# Swapping side chains on a nanobody against a Chloroflexota protein

The target is a general stress protein 17M-like domain-containing protein from Chloroflexota.

Target sequence, possibly one domain of the protein: MAKTVVRLFKDSQQAEKAVADLKAAGYTAEDIGILTASISAAKRLAGDTTIAKDLSLPEAGPVCAIGPVAAVLNEVLTSKGDGEAALAATLNIPEETVKYYEFGVAMGGVLISVHTDEGRSSKAQEILRFAGAETIEKGARWSKSPGFASASRMTQTNPIDAPMSGDFRRY

Starting nanobody, numbered sequentially along the chain: QVQLQESGGGLVQAGGSLRLSCAVSGIIFSDYNMYWYRQAPGKQRELVAIIPTEGPPFYADSAKGRFTISRDNTKNTVYLQMDNLKPEDTAVYYCNARRRYTQYWGQGTQVTVSS

A model of the two together, with the target as the first chain:
Amino acid sequence: MAKTVVRLFKDSQQAEKAVADLKAAGYTAEDIGILTASISAAKRLAGDTTIAKDLSLPEAGPVCAIGPVAAVLNEVLTSKGDGEAALAATLNIPEETVKYYEFGVAMGGVLISVHTDEGRSSKAQEILRFAGAETIEKGARWSKSPGFASASRMTQTNPIDAPMSGDFRRY
Amino acid sequence: QVQLQESGGGLVQAGGSLRLSCAVSGIIFSDYNMYWYRQAPGKQRELVAIIPTEGPPFYADSAKGRFTISRDNTKNTVYLQMDNLKPEDTAVYYCNARRRYTQYWGQGTQVTVSS
């Protein structure tokens, strides 16, 4: 039975350790989804895997995606579909939870998903927890956590230009 | 027509406090997530804080523990309380409202923190 484990990292270095530990435990690049607003973090996390760029989500704004998450977002957003709903379905989590993860990503966090099976899901959870993953249960703990990465290097499609030029191609 | 009007900026000495306001009209304010951004001279605009329609706020590391975002849906206003200000907080501060793929920006308010 397919199983997806999803965790948010507020520190990109912890996310890098998590990905390394997952690969050492036998998870492949095809098993690991990554979502971040930072192109520099995405480059460090991707290894040889292709980074999907020029993506945007409602709450997170511009994002980079890697692995299974990239595949879903490329397909849905190219057809002008609902990226938030697609993430919720792909990650097997409520849309409300996706919104909280998007806020974390907007602030420079890294969302990691492990797409696996029921027999291997506990190992993935253990690896992510040991690397320092946060549990978001209403968002409150995020505001008090140390080590949050800056979002200043996000792919910037709208924040600077929105009053004048907005990106109308998506509407 | 939609308007976002920031106010409360100004000149303040390091260690001081300011409270920014952003009054919003022309939208159903309670439907929008509210964001504060800032842009220092020669720098890219950066996200400082988010207050969603529901749930707790989010802060950048540079703001954590010093800034507090809040909203009052009866006044259609979002606030940024900035305490223990530092010279590196000097920037134009912008409010931003987002609902799905729709967003609006304010014109900005200048905050200058002298040493």
């Amino acid at each position: 039975m397919a199983k997806t484990v999803v965790r948010l990292f507020k520190d990109s270095q912890q996310a890098e350790k998590a990905v390394a530990d997952l690969k050492a435990a036998g998870y492949t690049a095809e098993d690991i989804g990554i979502l971040t607003a930072s192109i520099s973090a995405a480059k460090r996390l991707a290894g040889d895997t292709t980074i999907a760029k020029d993506l945007s989500l409602p709450e997170a704004g511009p994002v980079c995606a890697i692995g299974p998450v990239a595949a879903v977002l490329n397909e849905v957003l190219t057809s002008k579909g609902d990226g938030e709903a697609a993430l919720a379905a792909t990650l097997n989590i409520p849309e409300e939870t996706v919104k909280y993860y998007e806020f974390g990503v907007a602030m420079g966090g890294v969302l990691i998903s492990v797409h696996t099976d029921e027999g291997r899901s506990s190992k993935a959870q253990e690896i992510l927890r040991f690397a320092g993953a946060e549990t978001i249960e209403k968002g409150a703990r995020w505001s008090k956590s140390p080590g949050f990465a800056s979002a200043s290097r996000m792919t910037q499609t709208n924040p600077i230009d929105a009053p004048m030029s907005g990106d109308f191609r998506r509407y | 027509q939609v308007q976002l009007q920031e106010s409360g900026g100004g000149l303040v000495q390091a260690g001081g406090s300011l409270r920014l306001s952003c009054a919003v009209s022309g939208i159903i304010f309670s439907d929008y997530n509210m964001y504060w951004y800032r842009q220092a001279p020669g720098k890219q605009r950066e996200l400082v804080a988010i207050i969603p329609t529901e749930g707790p706020p989010f802060y950048a590391d540079s703001a954590k523990g010093r800034f507090t975002i809040s909203r009052d849906n009866t006044k259609n206003t979002v606030y940024l309380q900035m305490d223990n200000l530092k010279p590196e907080d000097t920037a134009v501060y912008y409010c931003n409202a987002r609902r799905r793929y729709t967003q609006y920006w304010g014109q900005g308010t200048q905050v200058t923190v002298s040493s």

None of these nanobodies was made or assayed, so all structures and binding effects are predictions.

## 1. Y59K/Y101W

The first design, Y59K/Y101W, is predicted to bind more weakly than its parent, the starting nanobody. In the parent, Y59 in the CDR2 region rests against target S143, while Y101 in the CDR3 loop lies against target L57 and P58. Lysine replaces the first ring with a flexible, charged chain, and tryptophan enlarges the second. Either could disturb the fit, but the new complex is too uncertain to say which. Neither swap is kept.

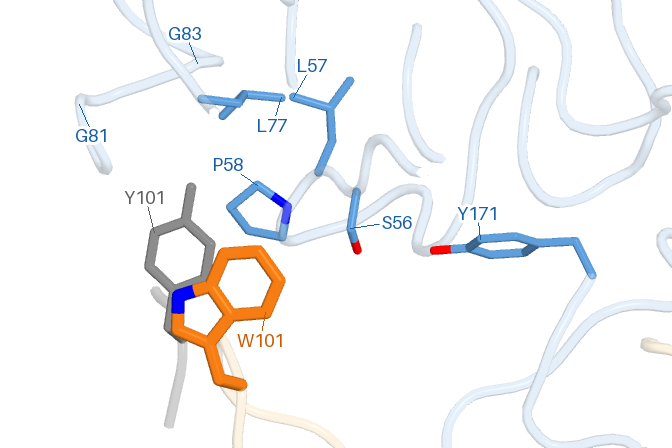
Y101W near target L57, P58 and L77, with the old side chain in gray, the new one in orange and target residues in blue. The close-ups each come from a single predicted structure, whose polar contacts are dashed; only those that persist from model to model count as bonds in the text.

## 2. P52A/P57L

P52A/P57L is expected to hurt. Both prolines belong to CDR2, where P52 meets target F103 and P57 only grazes target G139. Alanine offers the phenylalanine ring less surface, and removing two prolines may loosen the loop. That remains an inference, since the variant cannot be placed reliably on the target. The parent stays.

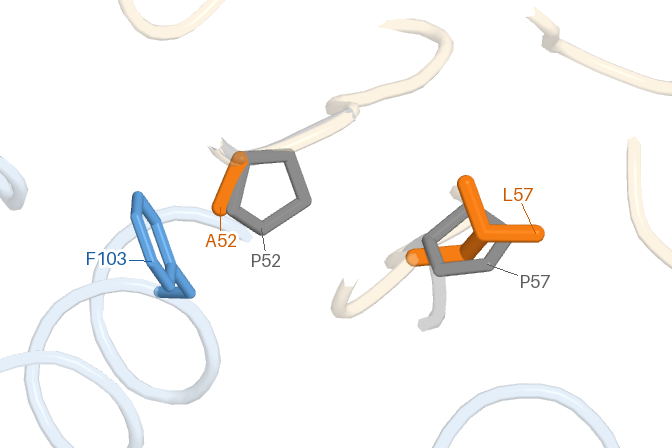
P52A and P57L with target F103, the variant overlaid on the parent's pose.

## 3. P56D/Y101V

With P56D/Y101V, predicted binding is reduced, and the pair is dropped. The parent's P56, in CDR2, sits against target K138 and G139. An aspartate might seem a good partner for that lysine, but no dependable binding geometry emerges to support such a pairing. In CDR3, valine may be too short to cover target L57 and P58 as tyrosine does.

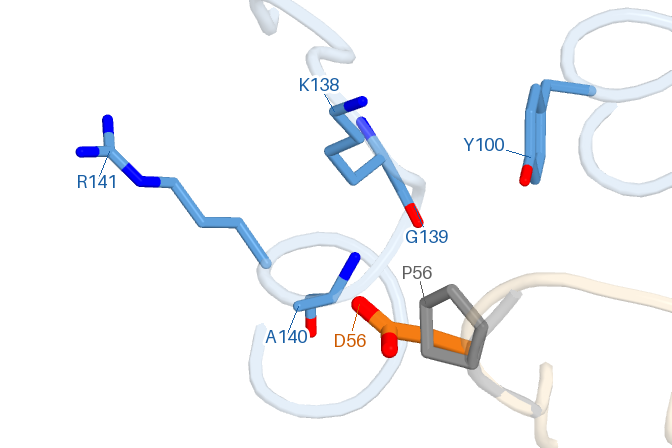
P56D superimposed on the parent's pose, beside target Y100, K138 and G139.

## 4. P56A/Y59R

The combination P56A/Y59R is predicted to be deleterious. Alanine trims the CDR2 contact with target K138 and G139, while arginine puts a positive charge where tyrosine meets target S143. That stretch of the target also carries R141 and K144, so repulsion is plausible, although the new contacts are unresolved. Both swaps are discarded.

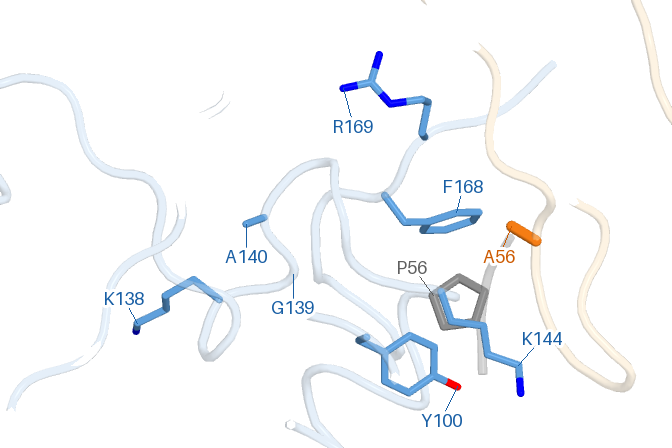
P56A and its surroundings, including target Y100, K138, G139 and A140.

## 5. P56Y/R100S

Predicted binding is reduced by P56Y/R100S, so the parent stands. The binder's R100, in CDR3, forms salt bridges with target D82 and E84, and serine has neither the charge nor the reach to replace them. Tyrosine also adds bulk beside target K138 and G139. With no trustworthy model of the complex, the two effects cannot be separated.

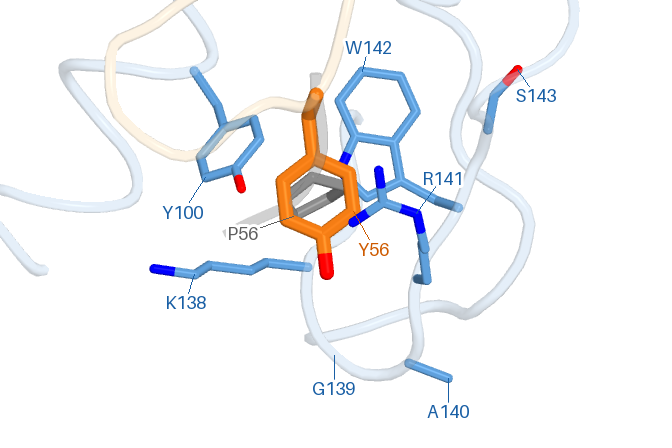
P56Y alongside target Y100 and the stretch from K138 to S143.

## 6. Y59F/Y101H

Y59F/Y101H is expected to hurt and is set aside. Phenylalanine removes only the hydroxyl from the binder ring next to target S143, and histidine offers a smaller, more polar ring to target L57 and P58. How this variant would sit is unclear, so the contacts do not explain the loss from two fairly mild swaps.

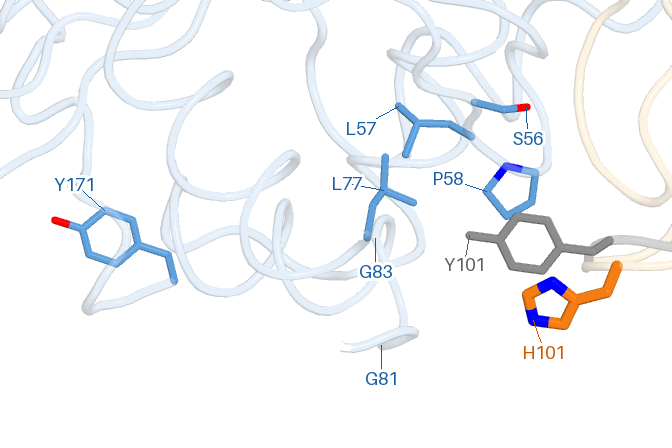
Y101H with nearby target residues S56, L57, P58 and L77.

## 7. R100Y/Y101F

A nanobody carrying R100Y/Y101F is predicted to bind more weakly. These neighboring CDR3 swaps preserve a ring for target L57 and P58 but remove the charge that pairs with target D82 and E84. The lost charge seems the likelier cause, though neither swap is tried alone and the binding arrangement is uncertain. The parent is retained.

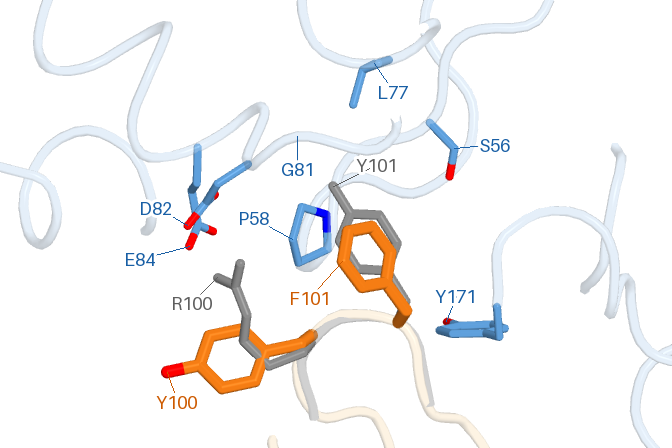
R100Y and Y101F laid over the parent's pose, near target P58, D82 and E84.

## 8. P56D/Y101K

Together, P56D/Y101K are predicted to be deleterious, and neither carries forward. Each puts a charge where the parent uses an uncharged ring, one by target K138 and G139, the other by target L57 and P58. Burying a charge without a partner is costly, which could matter here, but the modelled placement is too doubtful to confirm it.

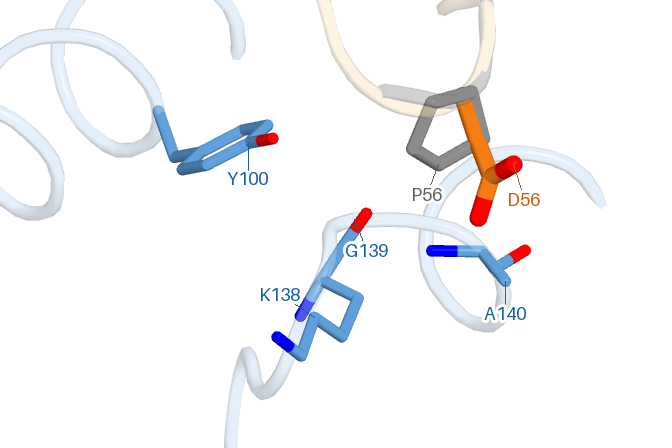
P56D overlaid on the parent's pose, with target Y100, K138, G139 and A140.

## 9. P56F/Y101V

For P56F/Y101V, predicted binding is reduced. Both replacements are hydrophobic, but their shapes differ from the originals: phenylalanine may crowd target K138 and G139, while valine may leave a gap at target L57 and P58. No reliable structure is available to settle the matter, and the parent remains.

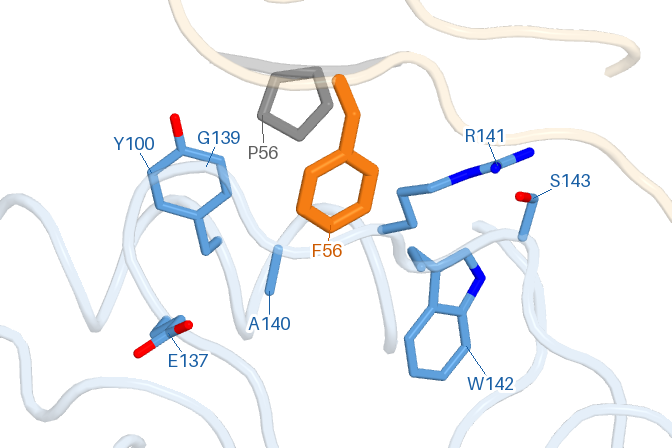
P56F among target Y100, E137, G139 and W142.

## 10. F58V/Y101R

The swaps F58V/Y101R are expected to hurt. The parent's F58, in CDR2, nestles among target Y100, F103, M107 and W142, a hydrophobic cluster well suited to an aromatic ring. Valine probably cannot fill that space. Arginine also replaces the ring beside target L57 and P58, and the variant's position is unresolved, so the loss cannot be assigned to F58V alone. Both are dropped.

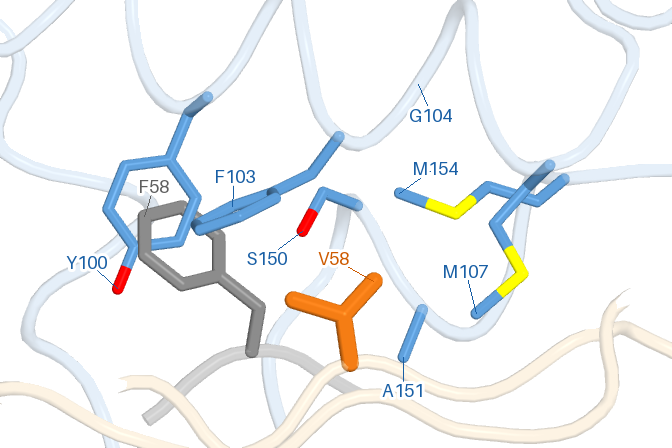
F58V facing target Y100, F103, G104 and M107.

## 11. N33K/P52I

N33K/P52I is predicted to be deleterious, leaving the starting nanobody as the parent. Its N33 in CDR1 and P52 in CDR2 both lean on target F103. A long, charged lysine and a branched isoleucine may be hard to fit around that ring, though the prediction gives no firm picture of either.

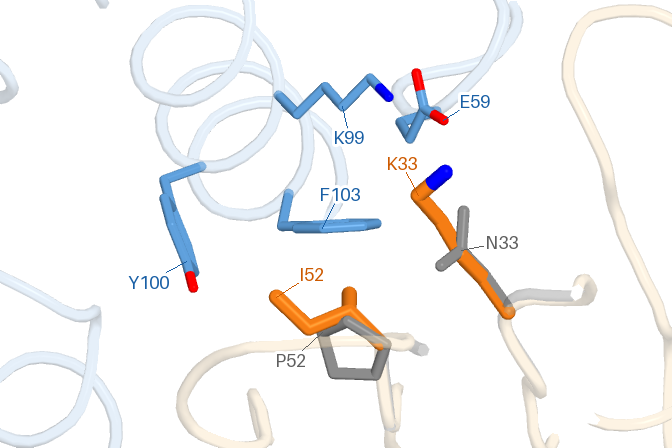
N33K and P52I placed on the parent's pose, with target E59, K99, Y100 and F103.

## 12. P57E/R99K

P57E/R99K is predicted to be beneficial, and this design becomes the parent. In CDR2, the old P57 brushes target G139, whereas the new glutamate has no consistent partner. Position 99 in CDR3 makes no lasting target contact as either arginine or lysine. The nanobody shifts, and its P56 loses contact with target K138.

These contacts do not explain the gain. Removing a proline may let CDR2 settle differently, but the effect could also come from R99K.

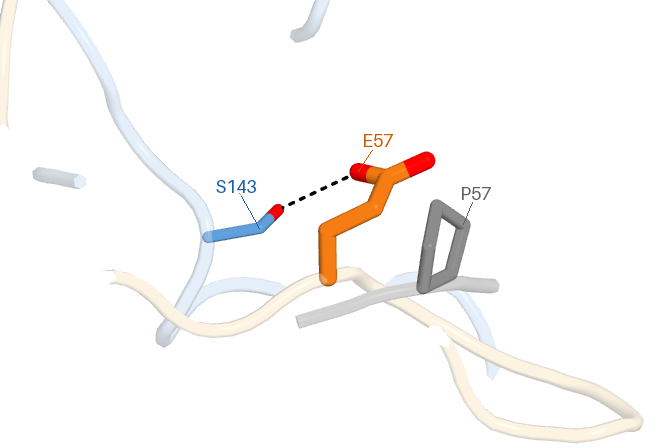
P57E shown with target S143.

## 13. E54I/R100S

Adding E54I/R100S to the new parent is expected to hurt. The binder's E54, in CDR2, only skims target Y100, while its R100 still pairs with target D82 and E84. Every design that removes this arginine fares worse, which suggests the salt bridges matter. Each also has a second swap and an uncertain structure, so the evidence is indirect. Neither swap is kept.

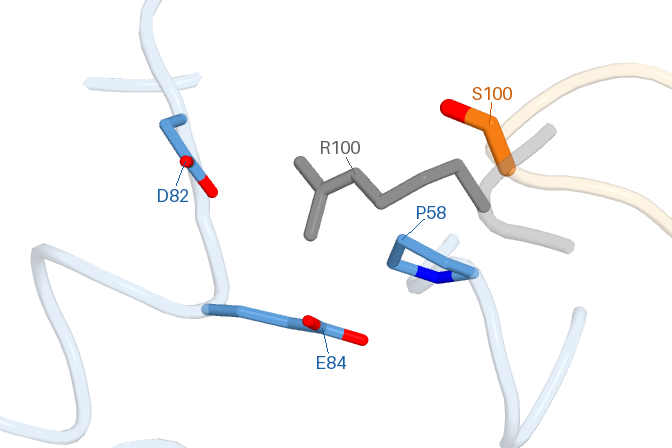
R100S beside target P58, D82 and E84.

## 14. N33H/Y59N

With N33H/Y59N, predicted binding is improved. In CDR1, histidine keeps asparagine's contact with target F103 and also reaches target E59, resting against it and forming a hydrogen bond. A small polar ring suits a spot between an aromatic residue and an acid. At binder position 59, tyrosine's faint contacts with target M107, W142 and F148 give way to similarly faint ones with M107, W142 and S143.

Histidine offers the more visible explanation, but the nanobody also moves, and neither swap is isolated. Both join the parent.

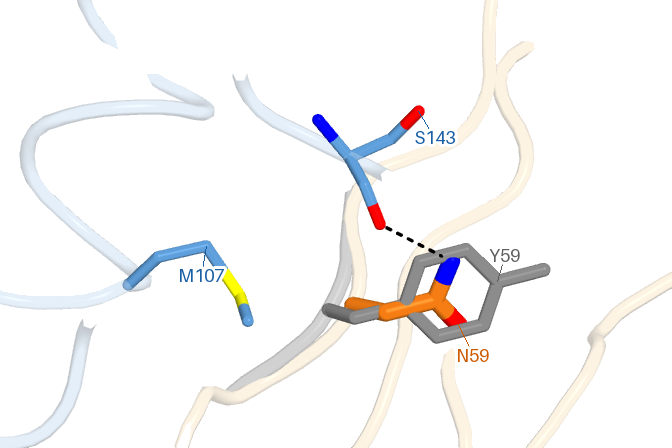
Y59N near target M107 and S143, with the old binder overlaid on the new pose.

## 15. P56G

The P56G design is predicted to bind far more tightly, and it becomes the parent. Proline, which by now lies against target Y100, gives way to a glycine that only lightly contacts target G139, A140 and R141. The gains appear elsewhere in CDR2 as the nanobody repositions: P52 meets target Y100, E54 rests against target K138, and the backbone of G55 hydrogen-bonds to target Y100.

Glycine can adopt backbone angles that other residues resist, and it probably lets the loop fit more closely. Aspartate, alanine, tyrosine and phenylalanine lack that freedom, although their designs also had second swaps and a different parent.

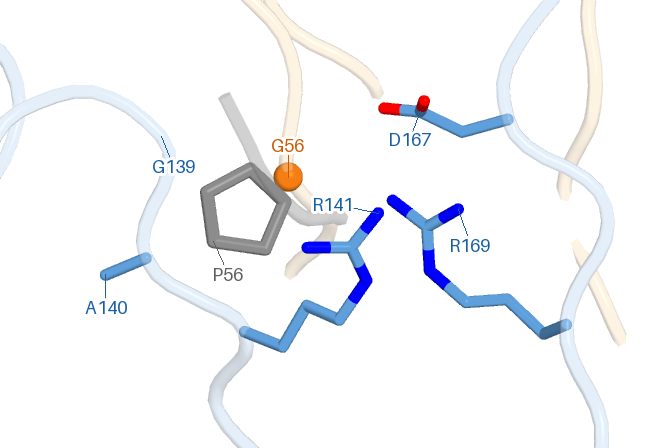
P56G by target G139, A140 and R141, with the old binder superimposed on the new pose.

## 16. Y101R

On its own, Y101R is predicted to be deleterious. The CDR3 tyrosine lies against target P58, whereas arginine instead hydrogen-bonds to the backbone of target G81. The binder's R98 also gains a hydrogen bond to the backbone of target P58. These bonds apparently fail to repay the loss of an aromatic ring against proline, perhaps because they must compete with water. Tyrosine stays.

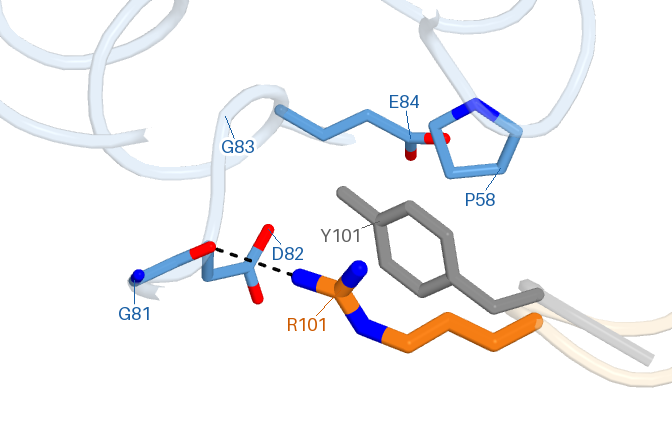
Y101R with target P58 and the segment from G81 to E84.

## 17. F58Y

F58Y is expected to hurt severely and is not adopted. The new CDR2 ring still meets target F103, G104, M107, I136 and W142, but it loses phenylalanine's contact with target Y100. The nanobody shifts, and the hydrogen bond from its G55 backbone to that same residue disappears. The only addition is a hydroxyl, which suggests this pocket is too snug or too nonpolar to accept one.

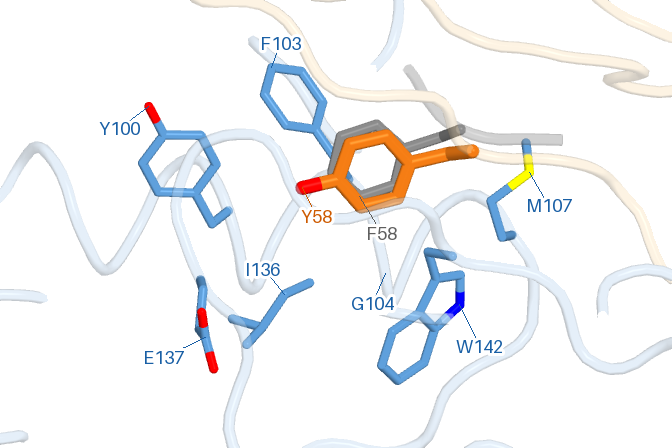
F58Y surrounded by target Y100, F103, G104, M107, I136 and W142.

## The resulting nanobody and what the target wants

The best is design 15, which carries N33H/P56G/P57E/Y59N/R99K and is predicted to bind far more tightly than the starting nanobody.

Final sequence: QVQLQESGGGLVQAGGSLRLSCAVSGIIFSDYHMYWYRQAPGKQRELVAIIPTEGGEFNADSAKGRFTISRDNTKNTVYLQMDNLKPEDTAVYYCNARKRYTQYWGQGTQVTVSS

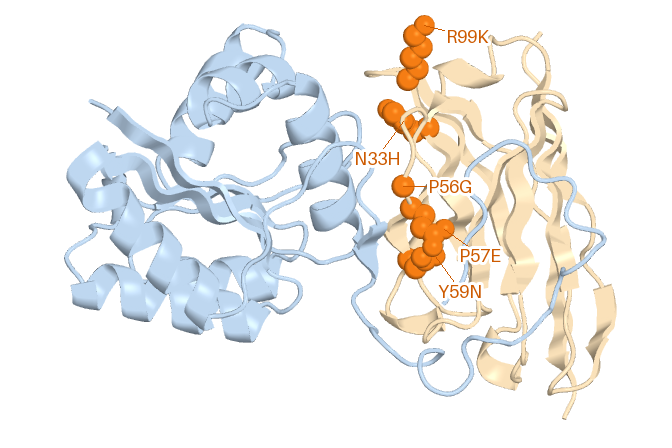
The whole final complex, with the target in pale blue, the binder in pale orange and side chains that differ from the start as orange spheres.

The final interface is modelled with confidence, and it centers on the target's helical face at Y100, F103 and M107. Here the predictions favor nonpolar binder side chains: L47, I50, P52 and especially F58, which also reaches target I136 and W142. At the edge, binder H33 lies between target F103 and E59, though its earlier hydrogen bond is no longer evident, and binder Y35 hydrogen-bonds to the backbone of target E59.

In CDR2, the predictions favor glycine at position 56 and a backbone positioned for hydrogen bonding. The binder's G55 bonds to target Y100, its E57 to the backbone of target A140 and W142, and its N59 to the backbone of target W142. Framework residue D61 extends the interface to target K144 and S145.

In CDR3, they favor a positive R100 for target D82 and E84, and an aromatic Y101 for target P58. They argue against removing that charge, against trading that ring for arginine's hydrogen bond, and most strongly against adding a hydroxyl to the binder's F58.